Researcher: The surface this antibody Fv covers is a short helix, neighbouring strands and flanking loops on a UPAR/Ly6 domain-containing protein from Oncorhynchus.

The target sequence is: VFVFCTGFLLFTVDCCGLRCNLCIGNGCRNTVETCRIDHDTCATVIFKYPLPISYFKRCMKMSAYMLLGSNKDIDAYCCTTNQCN

The starting heavy and light sequences are: VH: DVQLQESGPSLVKPSQTLSLTCSVTGDSVTSGAWSWIRKFPGNRLEYMGYVLSNGTIIYNPSLKSRISITRDTSKNQYYLDLNSVTTEDTATYYCANISRNYWGQGTLVTVSA VL: DIVLTQSPATLSVTPGNSVSLSCRASQSIDLLLHWYQQKSHESPRLLIKFATQLQSGIPSRFSGSGSGTDFTLSINSVETEDFGMYFCQQLDDDPLTFGGGTKLEIK

Computed backbone of the complex, before any changes:
């Protein structure tokens, strides 16, 4: 891995995708997913209604995250470092 | 009390540009995500694109060279321009905000020579 | 693009009976699916958000279930006002897409 690989290493680590906590469904335990190239954020999405409160954590495209967060029944949080959610 | 109203021509000739306006009252076009959606004859729905609160615009790739969505925050309006239309662009056009469940009433646009 | 396949295309039912409508996604979309009703000459009406959550103002005879790739809209004791088109819509990835619809009609 060469001078281009130093750039390639930075590029390929980032090109292999962000890594996010994955937790889907009631009572889930965090696992780790490597994001698809077009998923650029780690999200936590909380459904405030109906009770009891439910949530998921996963990789998301920023536009999908922003679309969800505009819903008044959802609290959404995102971050862009590995396993930050 | 939020209302969305589509306005524009009901008839457009092939090869022309279809231009529609969505006028929003009761909420700001800078708030949330604002969309254009169309329904073809035969009840097929297509999500054309949307603008996010930060100004980012997402277009359906099937339309990407022909579509433009813009907004005017001072008039609280957002717009659709669809270039080079054909008869296959005949549809009912809706403006909408899906995440807040706002829909306009729809406007039928016919593309005919 | 994520393809949503709705079945059946047409469903005939006598009022008072219960029905289920299917929507299948070409890849997992978790819970990121809405159900809409659309009657002739009206805008779509949101029924179920995020696969299972009943929208405010929608009668409780409507319910949604499923996650991942297989989703169901159920209508318990269909009323005459329920006839029309039903669409699912995914919110997981761009472009956002709709299913082809199910027509619910009186038997």
């Amino acid at each position: 891995v060469f001078v281009f690989c130093t750039g390639f290493l930075l590029f390929t680590v980032d090109c292999c995708g962000l890594r996010c906590n994955l937790c889907i469904g009631n009572g889930c335990r965090n696992t780790v997913e490597t994001c698809r190239i077009d998923h650029d954020t780690c999200a936590t999405v909380i459904f405030k209604y109906p009770l009891p409160i439910s949530y998921f954590k996963r990789c998301m495209k920023m536009s999908a995250y922003m679309l969800l967060g505009s819903n008044k029944d959802i609290d959404a949080y995102c971050c862009t470092t590995n396993q930050c959610n | 009390d939020v209302q969305l109203q589509e306005s524009g021509p009901s008839l457009v000739k092939p090869s022309q540009t279809l231009s529609l306006t969505c006028s929003v009252t009761g909420d700001s076009v800078t708030s949330g995500a604002w969309s254009w959606i169309r329904k073809f004859p035969g009840n097929r729905l297509e999500y054309m694109g949307y603008v996010l609160s930060n100004g980012t615009i997402i277009y359906n790739p099937s339309l990407k060279s022909r579509i433009s969505i813009t907004r005017d925050t001072s008039k609280n309006q957002y717009y659709l321009d669809l270039n080079s239309v054909t008869t296959e662009d005949t549809a009912t056009y809706y403006c909408a905000n899906i995440s807040r469940n706002y829909w306009g009433q729809g406007t039928l646009v016919t593309v005919s020579a | 693009d994520i393809v949503l396949t709705q079945s059946p295309a047409t469903l005939s039912v006598t009022p008072g009976n219960s029905v289920s409508l299917s929507c299948r996604a070409s890849q997992s979309i978790d819970l990121l699916l809405h159900w809409y009703q659309q009657k002739s000459h009206e805008s779509p009406r949101l029924l179920i958000k995020f696969a299972t959550q009943l929208q405010s103002g929608i009668p409780s005879r409507f319910s949604g279930s499923g996650s991942g790739t297989d989703f169901t809209l159920s209508i318990n004791s269909v009323e005459t006002e329920d006839f029309g088109m039903y669409f699912c819509q995914q919110l997981d990835d761009d472009p956002l897409t709709f299913g082809g619809g199910t027509k619910l009609e009186i038997k």

Modeller: All structures and binding effects here are computed predictions, with no experimental measurements behind them. Binder residues are labelled heavy or light, and numbering runs sequentially along each chain, not by an antibody scheme. Each mutant is compared with the baseline, the best design so far.

Researcher: What is the verdict on light p.Leu32Tyr?

Modeller: Predicted beneficial, and it becomes the baseline. In CDR-L1, leucine touches target Phe56 and Leu68. Tyrosine lies against target His39, Phe56, Arg58 and Met60 and hydrogen-bonds to the Cys59 backbone. A broad ring with a polar tip probably suits this strand surface, though heavy-chain contacts also rearrange.

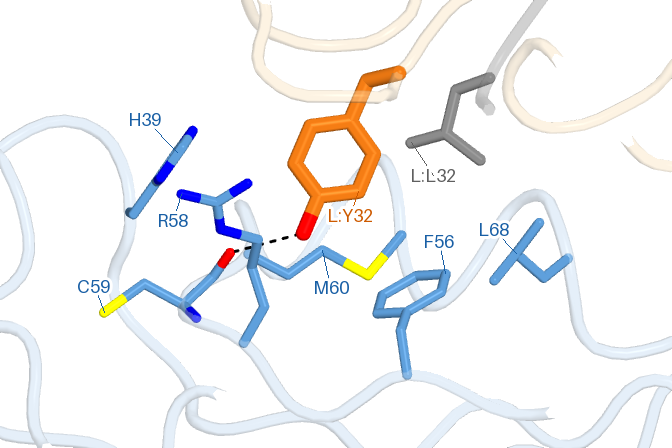
Light p.Leu32Tyr, old side chain gray and new orange, with target His39, Phe56, Arg58, Cys59, Met60 and Leu68 in blue. Here and below, any dashes link polar atoms that lie close in one sampled model; the text follows the consensus of the predictions, so the two can differ.

Researcher: True or false: heavy p.Arg100Phe would boost affinity.

Modeller: False; predicted affinity falls sharply. This CDR-H3 arginine hydrogen-bonds to both the backbone and side chain of target Ser70. A phenyl ring cannot, which may explain the loss, but the mutant has no reliable placement to inspect.

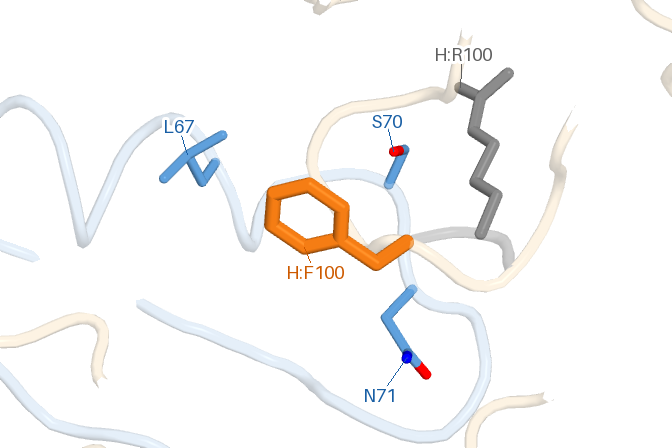
Heavy p.Arg100Phe overlaid on the baseline pose, with target Leu67, Ser70 and Asn71.

Researcher: Is light p.Asp30Val a stronger or weaker binder than the baseline?

Modeller: Much weaker, as modelled. The CDR-L1 aspartate forms a salt bridge with target Arg58. Valine touches target Ile24 and Arg58 without pairing the charge, and the binder shifts. Light Asp92 picks up a bridge to that arginine, apparently without compensating.

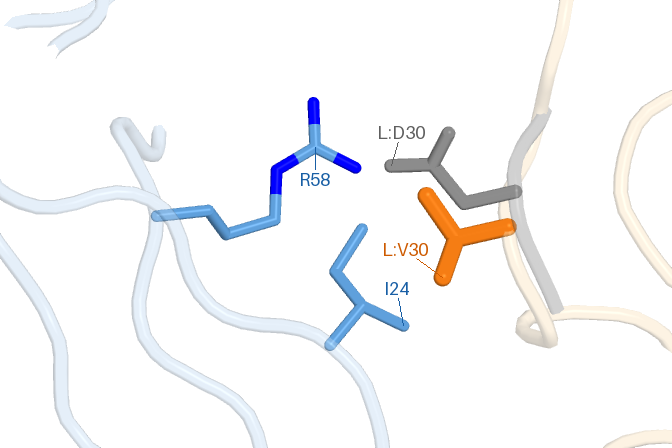
Light p.Asp30Val, the old binder overlaid on the new pose, with target Ile24 and Arg58.

Researcher: How does light p.Asp94Thr fare against the baseline?

Modeller: It is predicted to fare far worse. The CDR-L3 aspartate rests against target Lys61 and hydrogen-bonds to target Ser63. Losing a negative charge beside the lysine plausibly hurts, but the mutant's pose is too uncertain to describe threonine's contacts.

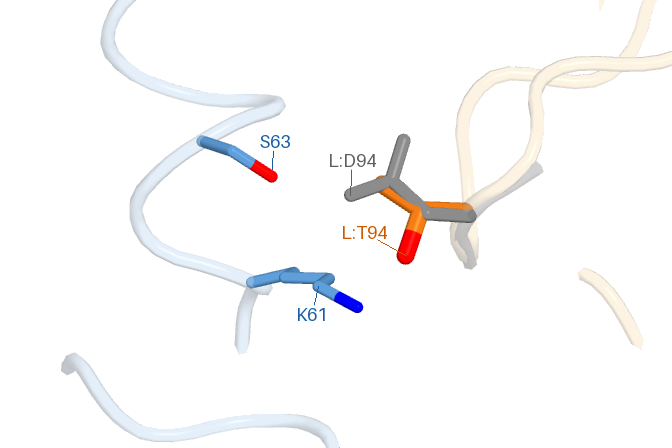
Light p.Asp94Thr overlaid on the baseline pose, with target Lys61 and Ser63.

Researcher: Your verdict on light p.Ser56Arg?

Modeller: Beneficial in the prediction, so it is carried forward. The CDR-L2 serine touches target Tyr49 and hydrogen-bonds to target Asp73. Arginine keeps the tyrosine contact and forms a salt bridge with the aspartate, which seems to outweigh approaching the positive target Lys72.

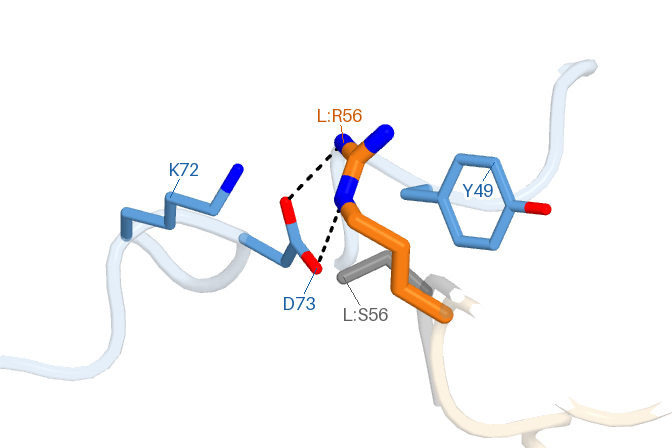
Light p.Ser56Arg with target Tyr49, Lys72 and Asp73.

Researcher: True or false: light p.Phe50Trp would raise affinity.

Modeller: False; computed affinity goes down. The CDR-L2 phenylalanine sits on a hydrophobic patch of target Phe47, Phe56 and Leu68. Tryptophan also reaches target Val45, Met60 and Ile74, but light Ser28 and Asp30 lose their bonds to target Arg36. The larger ring may disturb the surrounding fit.

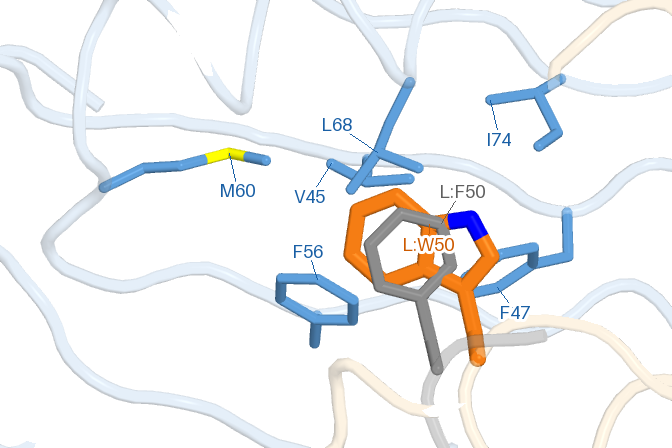
Light p.Phe50Trp with target Val45, Phe47, Phe56, Met60, Leu68 and Ile74.

Researcher: Which describes heavy p.Thr56Arg, stronger or weaker?

Modeller: Neither; predicted binding is about equivalent, and threonine stays. Neither side chain at this CDR-H2 position makes a lasting target contact, although elsewhere heavy Arg100 loses a hydrogen bond to target Ser70.

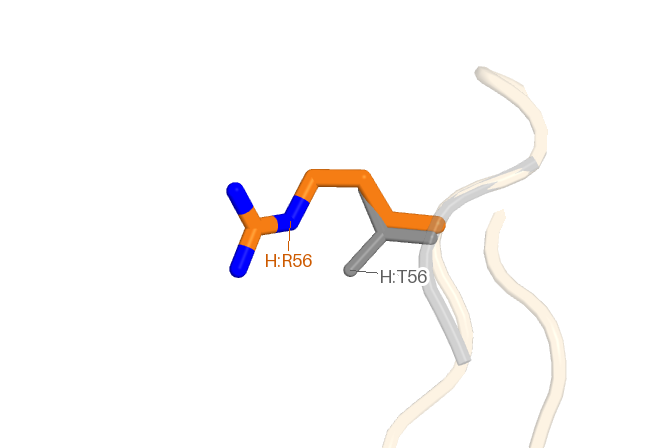
Heavy p.Thr56Arg, with no target residue near enough to draw.

Researcher: How does light p.Leu31Ile fare?

Modeller: Far worse, by prediction. Both isomers touch target Phe56 from CDR-L1, and light Asp30 merely ceases to sit near the like-charged target Glu33. The contacts do not explain this result.

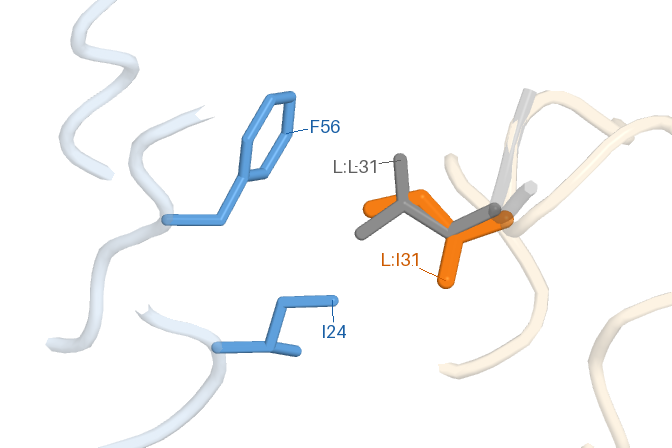
Light p.Leu31Ile with target Ile24 and Phe56.

Researcher: What is the verdict on light p.Tyr32His?

Modeller: Strongly detrimental to modelled binding. Histidine only grazes target Phe56 and Met60, giving up tyrosine's broad packing and its bond to the target Cys59 backbone. Light Ser28 and Asp30 also release target Arg36. The smaller ring probably lacks the reach.

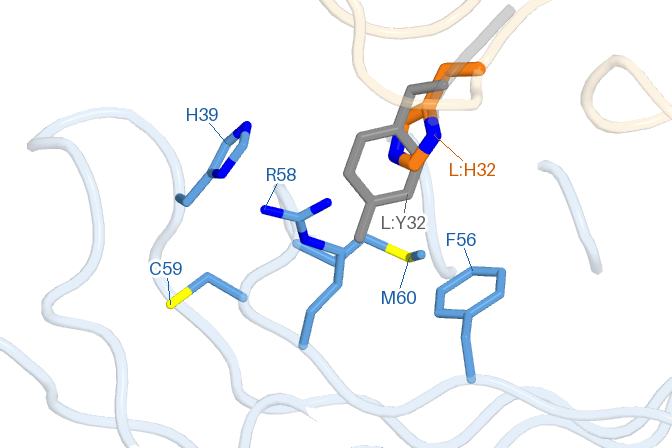
Light p.Tyr32His with target His39, Phe56, Arg58, Cys59 and Met60.

Researcher: True or false: light p.Leu31Phe would boost affinity.

Modeller: False; expected affinity drops steeply. Phenylalanine keeps leucine's contact with target Phe56 and adds target Ile24 and Arg58, while light Ser28 and Asp30 lose their hold on target Arg36. Since isoleucine also does badly, leucine's particular shape may matter to this loop.

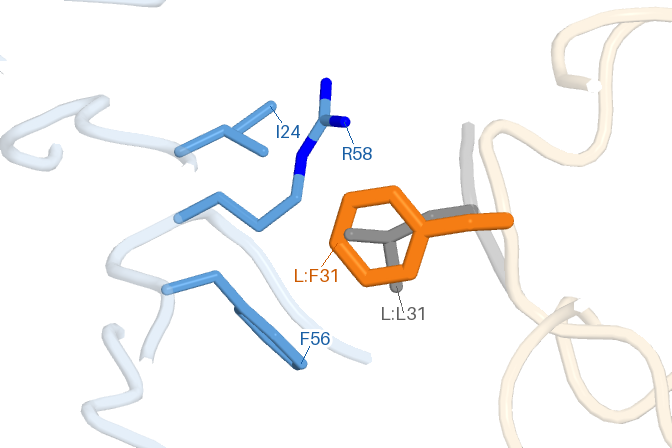
Light p.Leu31Phe with target Ile24, Phe56 and Arg58.

Researcher: Is light p.Leu96Phe stronger or weaker than the baseline?

Modeller: A stronger binder in the prediction, and the substitution is kept. Leucine in CDR-L3 only brushes target Leu67, whereas phenylalanine settles against target Ala64 and Leu67, probably filling space beside the helix. Elsewhere, heavy Ser99 gains a hydrogen bond to target Ser70, and light Gln53 loses one to target Ser54.

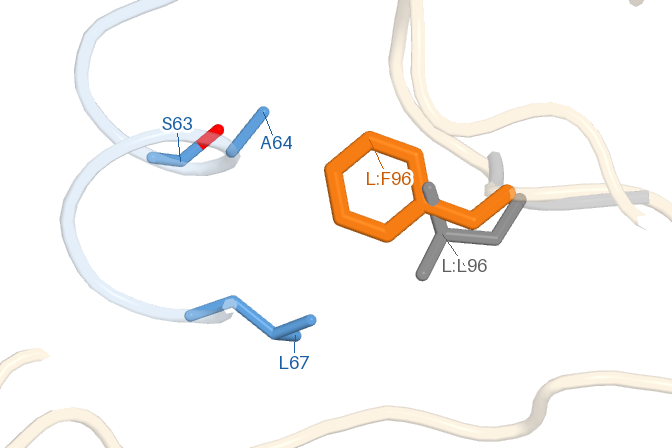
Light p.Leu96Phe with target Ser63, Ala64 and Leu67.

Researcher: How does light p.Tyr32Leu fare against this baseline?

Modeller: It is computed to fare far worse. Tyrosine covers target Phe56, Arg58 and Met60 and bonds to the Cys59 backbone. With leucine restored, no dependable pose emerges, consistent with the ring and hydroxyl helping to anchor the binder.

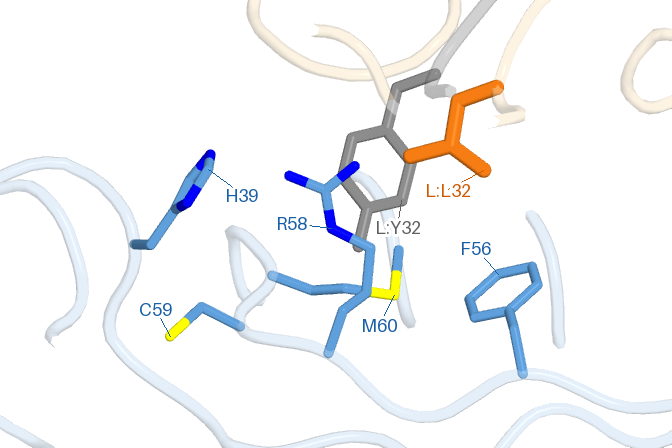
Light p.Tyr32Leu with target His39, Phe56, Arg58, Cys59 and Met60.

Researcher: Your verdict on light p.Asp30Val in this background?

Modeller: Predicted to be very detrimental. Aspartate now bridges target Arg36 and Arg58, while valine only leans on the latter. Light Asp92 gains a backbone hydrogen bond to target His39, but both backgrounds suggest that the lost charge pairing matters more.

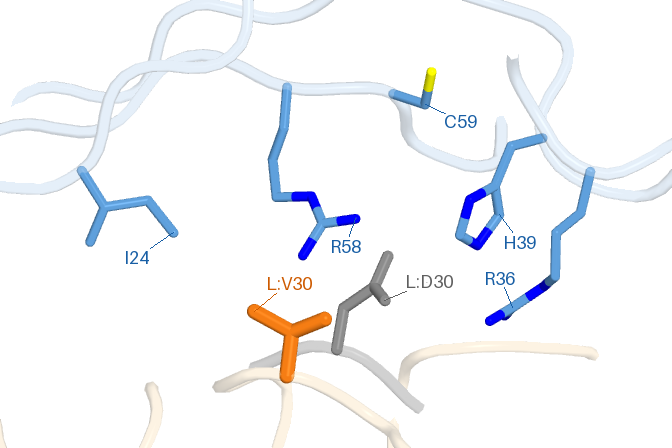
Light p.Asp30Val with target Ile24, Arg36, His39, Arg58 and Cys59.

Researcher: True or false: light p.Phe50Trp would raise this baseline's affinity.

Modeller: False; modelled affinity decreases. Tryptophan keeps target Phe47, Phe56 and Leu68 and adds target Val45. Nothing is lost elsewhere, so the earlier disruption at target Arg36 cannot account for both results, and the contacts leave this one unexplained.

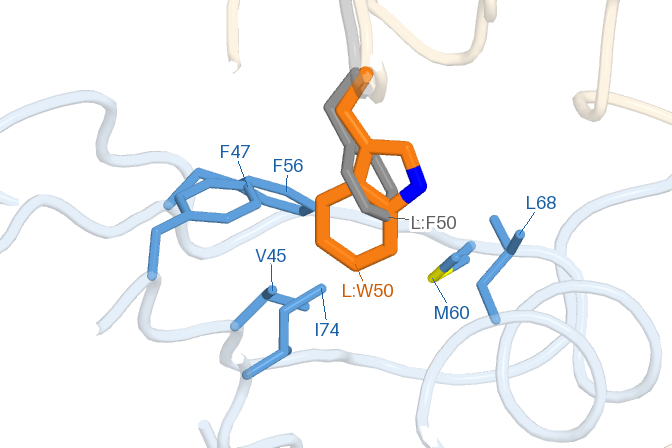
Light p.Phe50Trp with target Val45, Phe47, Phe56, Met60, Leu68 and Ile74.

Researcher: Is light p.Leu31Ile stronger or weaker in this background?

Modeller: Much weaker, the prediction says. Isoleucine retains target Phe56 and adds target Arg58. Light Phe50 and Gln53 gain contacts, while heavy Ile98 loses target Leu67. Branching near the backbone might strain the loop, but the contacts offer no clear cause.

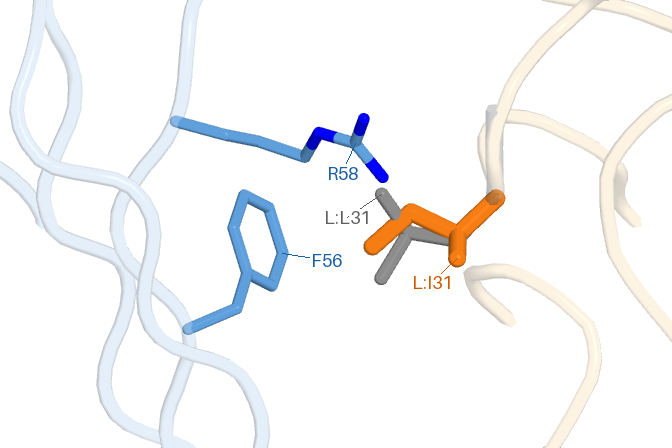
Light p.Leu31Ile with target Phe56 and Arg58.

Researcher: Which design comes out best overall?

Modeller: Light p.Leu32Tyr/p.Ser56Arg/p.Leu96Phe, with the heavy chain unchanged. Its predicted binding is far better than the starting design's, and its interface is modelled with confidence.

Its sequences are: VH: DVQLQESGPSLVKPSQTLSLTCSVTGDSVTSGAWSWIRKFPGNRLEYMGYVLSNGTIIYNPSLKSRISITRDTSKNQYYLDLNSVTTEDTATYYCANISRNYWGQGTLVTVSA VL: DIVLTQSPATLSVTPGNSVSLSCRASQSIDLYLHWYQQKSHESPRLLIKFATQLQRGIPSRFSGSGSGTDFTLSINSVETEDFGMYFCQQLDDDPFTFGGGTKLEIK

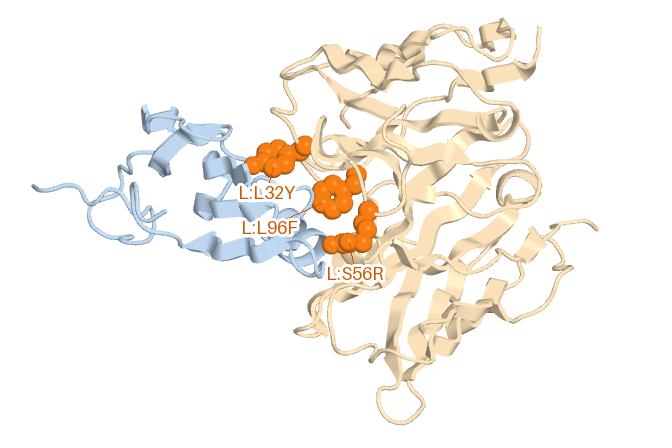
The whole final complex, target pale blue and binder pale orange, with side chains that differ from the start as orange spheres.

Researcher: What does this target want from a binder?

Modeller: The predictions favor aromatics sized to their sites: light Tyr32 across the target's strands, bonding to their backbone, light Phe50 on the hydrophobic patch, and light Phe96 against the helix. Around these, they favor complementary charges, with light Asp30 facing target Arg36 and Arg58, light Asp94 facing target Lys61, and light Arg56 facing target Asp73. They also favor keeping the shape of light Leu31 and the hydrogen bonds from heavy Arg100 to target Ser70.

They argue against neutralizing light Asp30, light Asp94 or heavy Arg100, shortening light Tyr32, or enlarging light Leu31 or Phe50. Touching more of this target does not by itself improve predicted binding.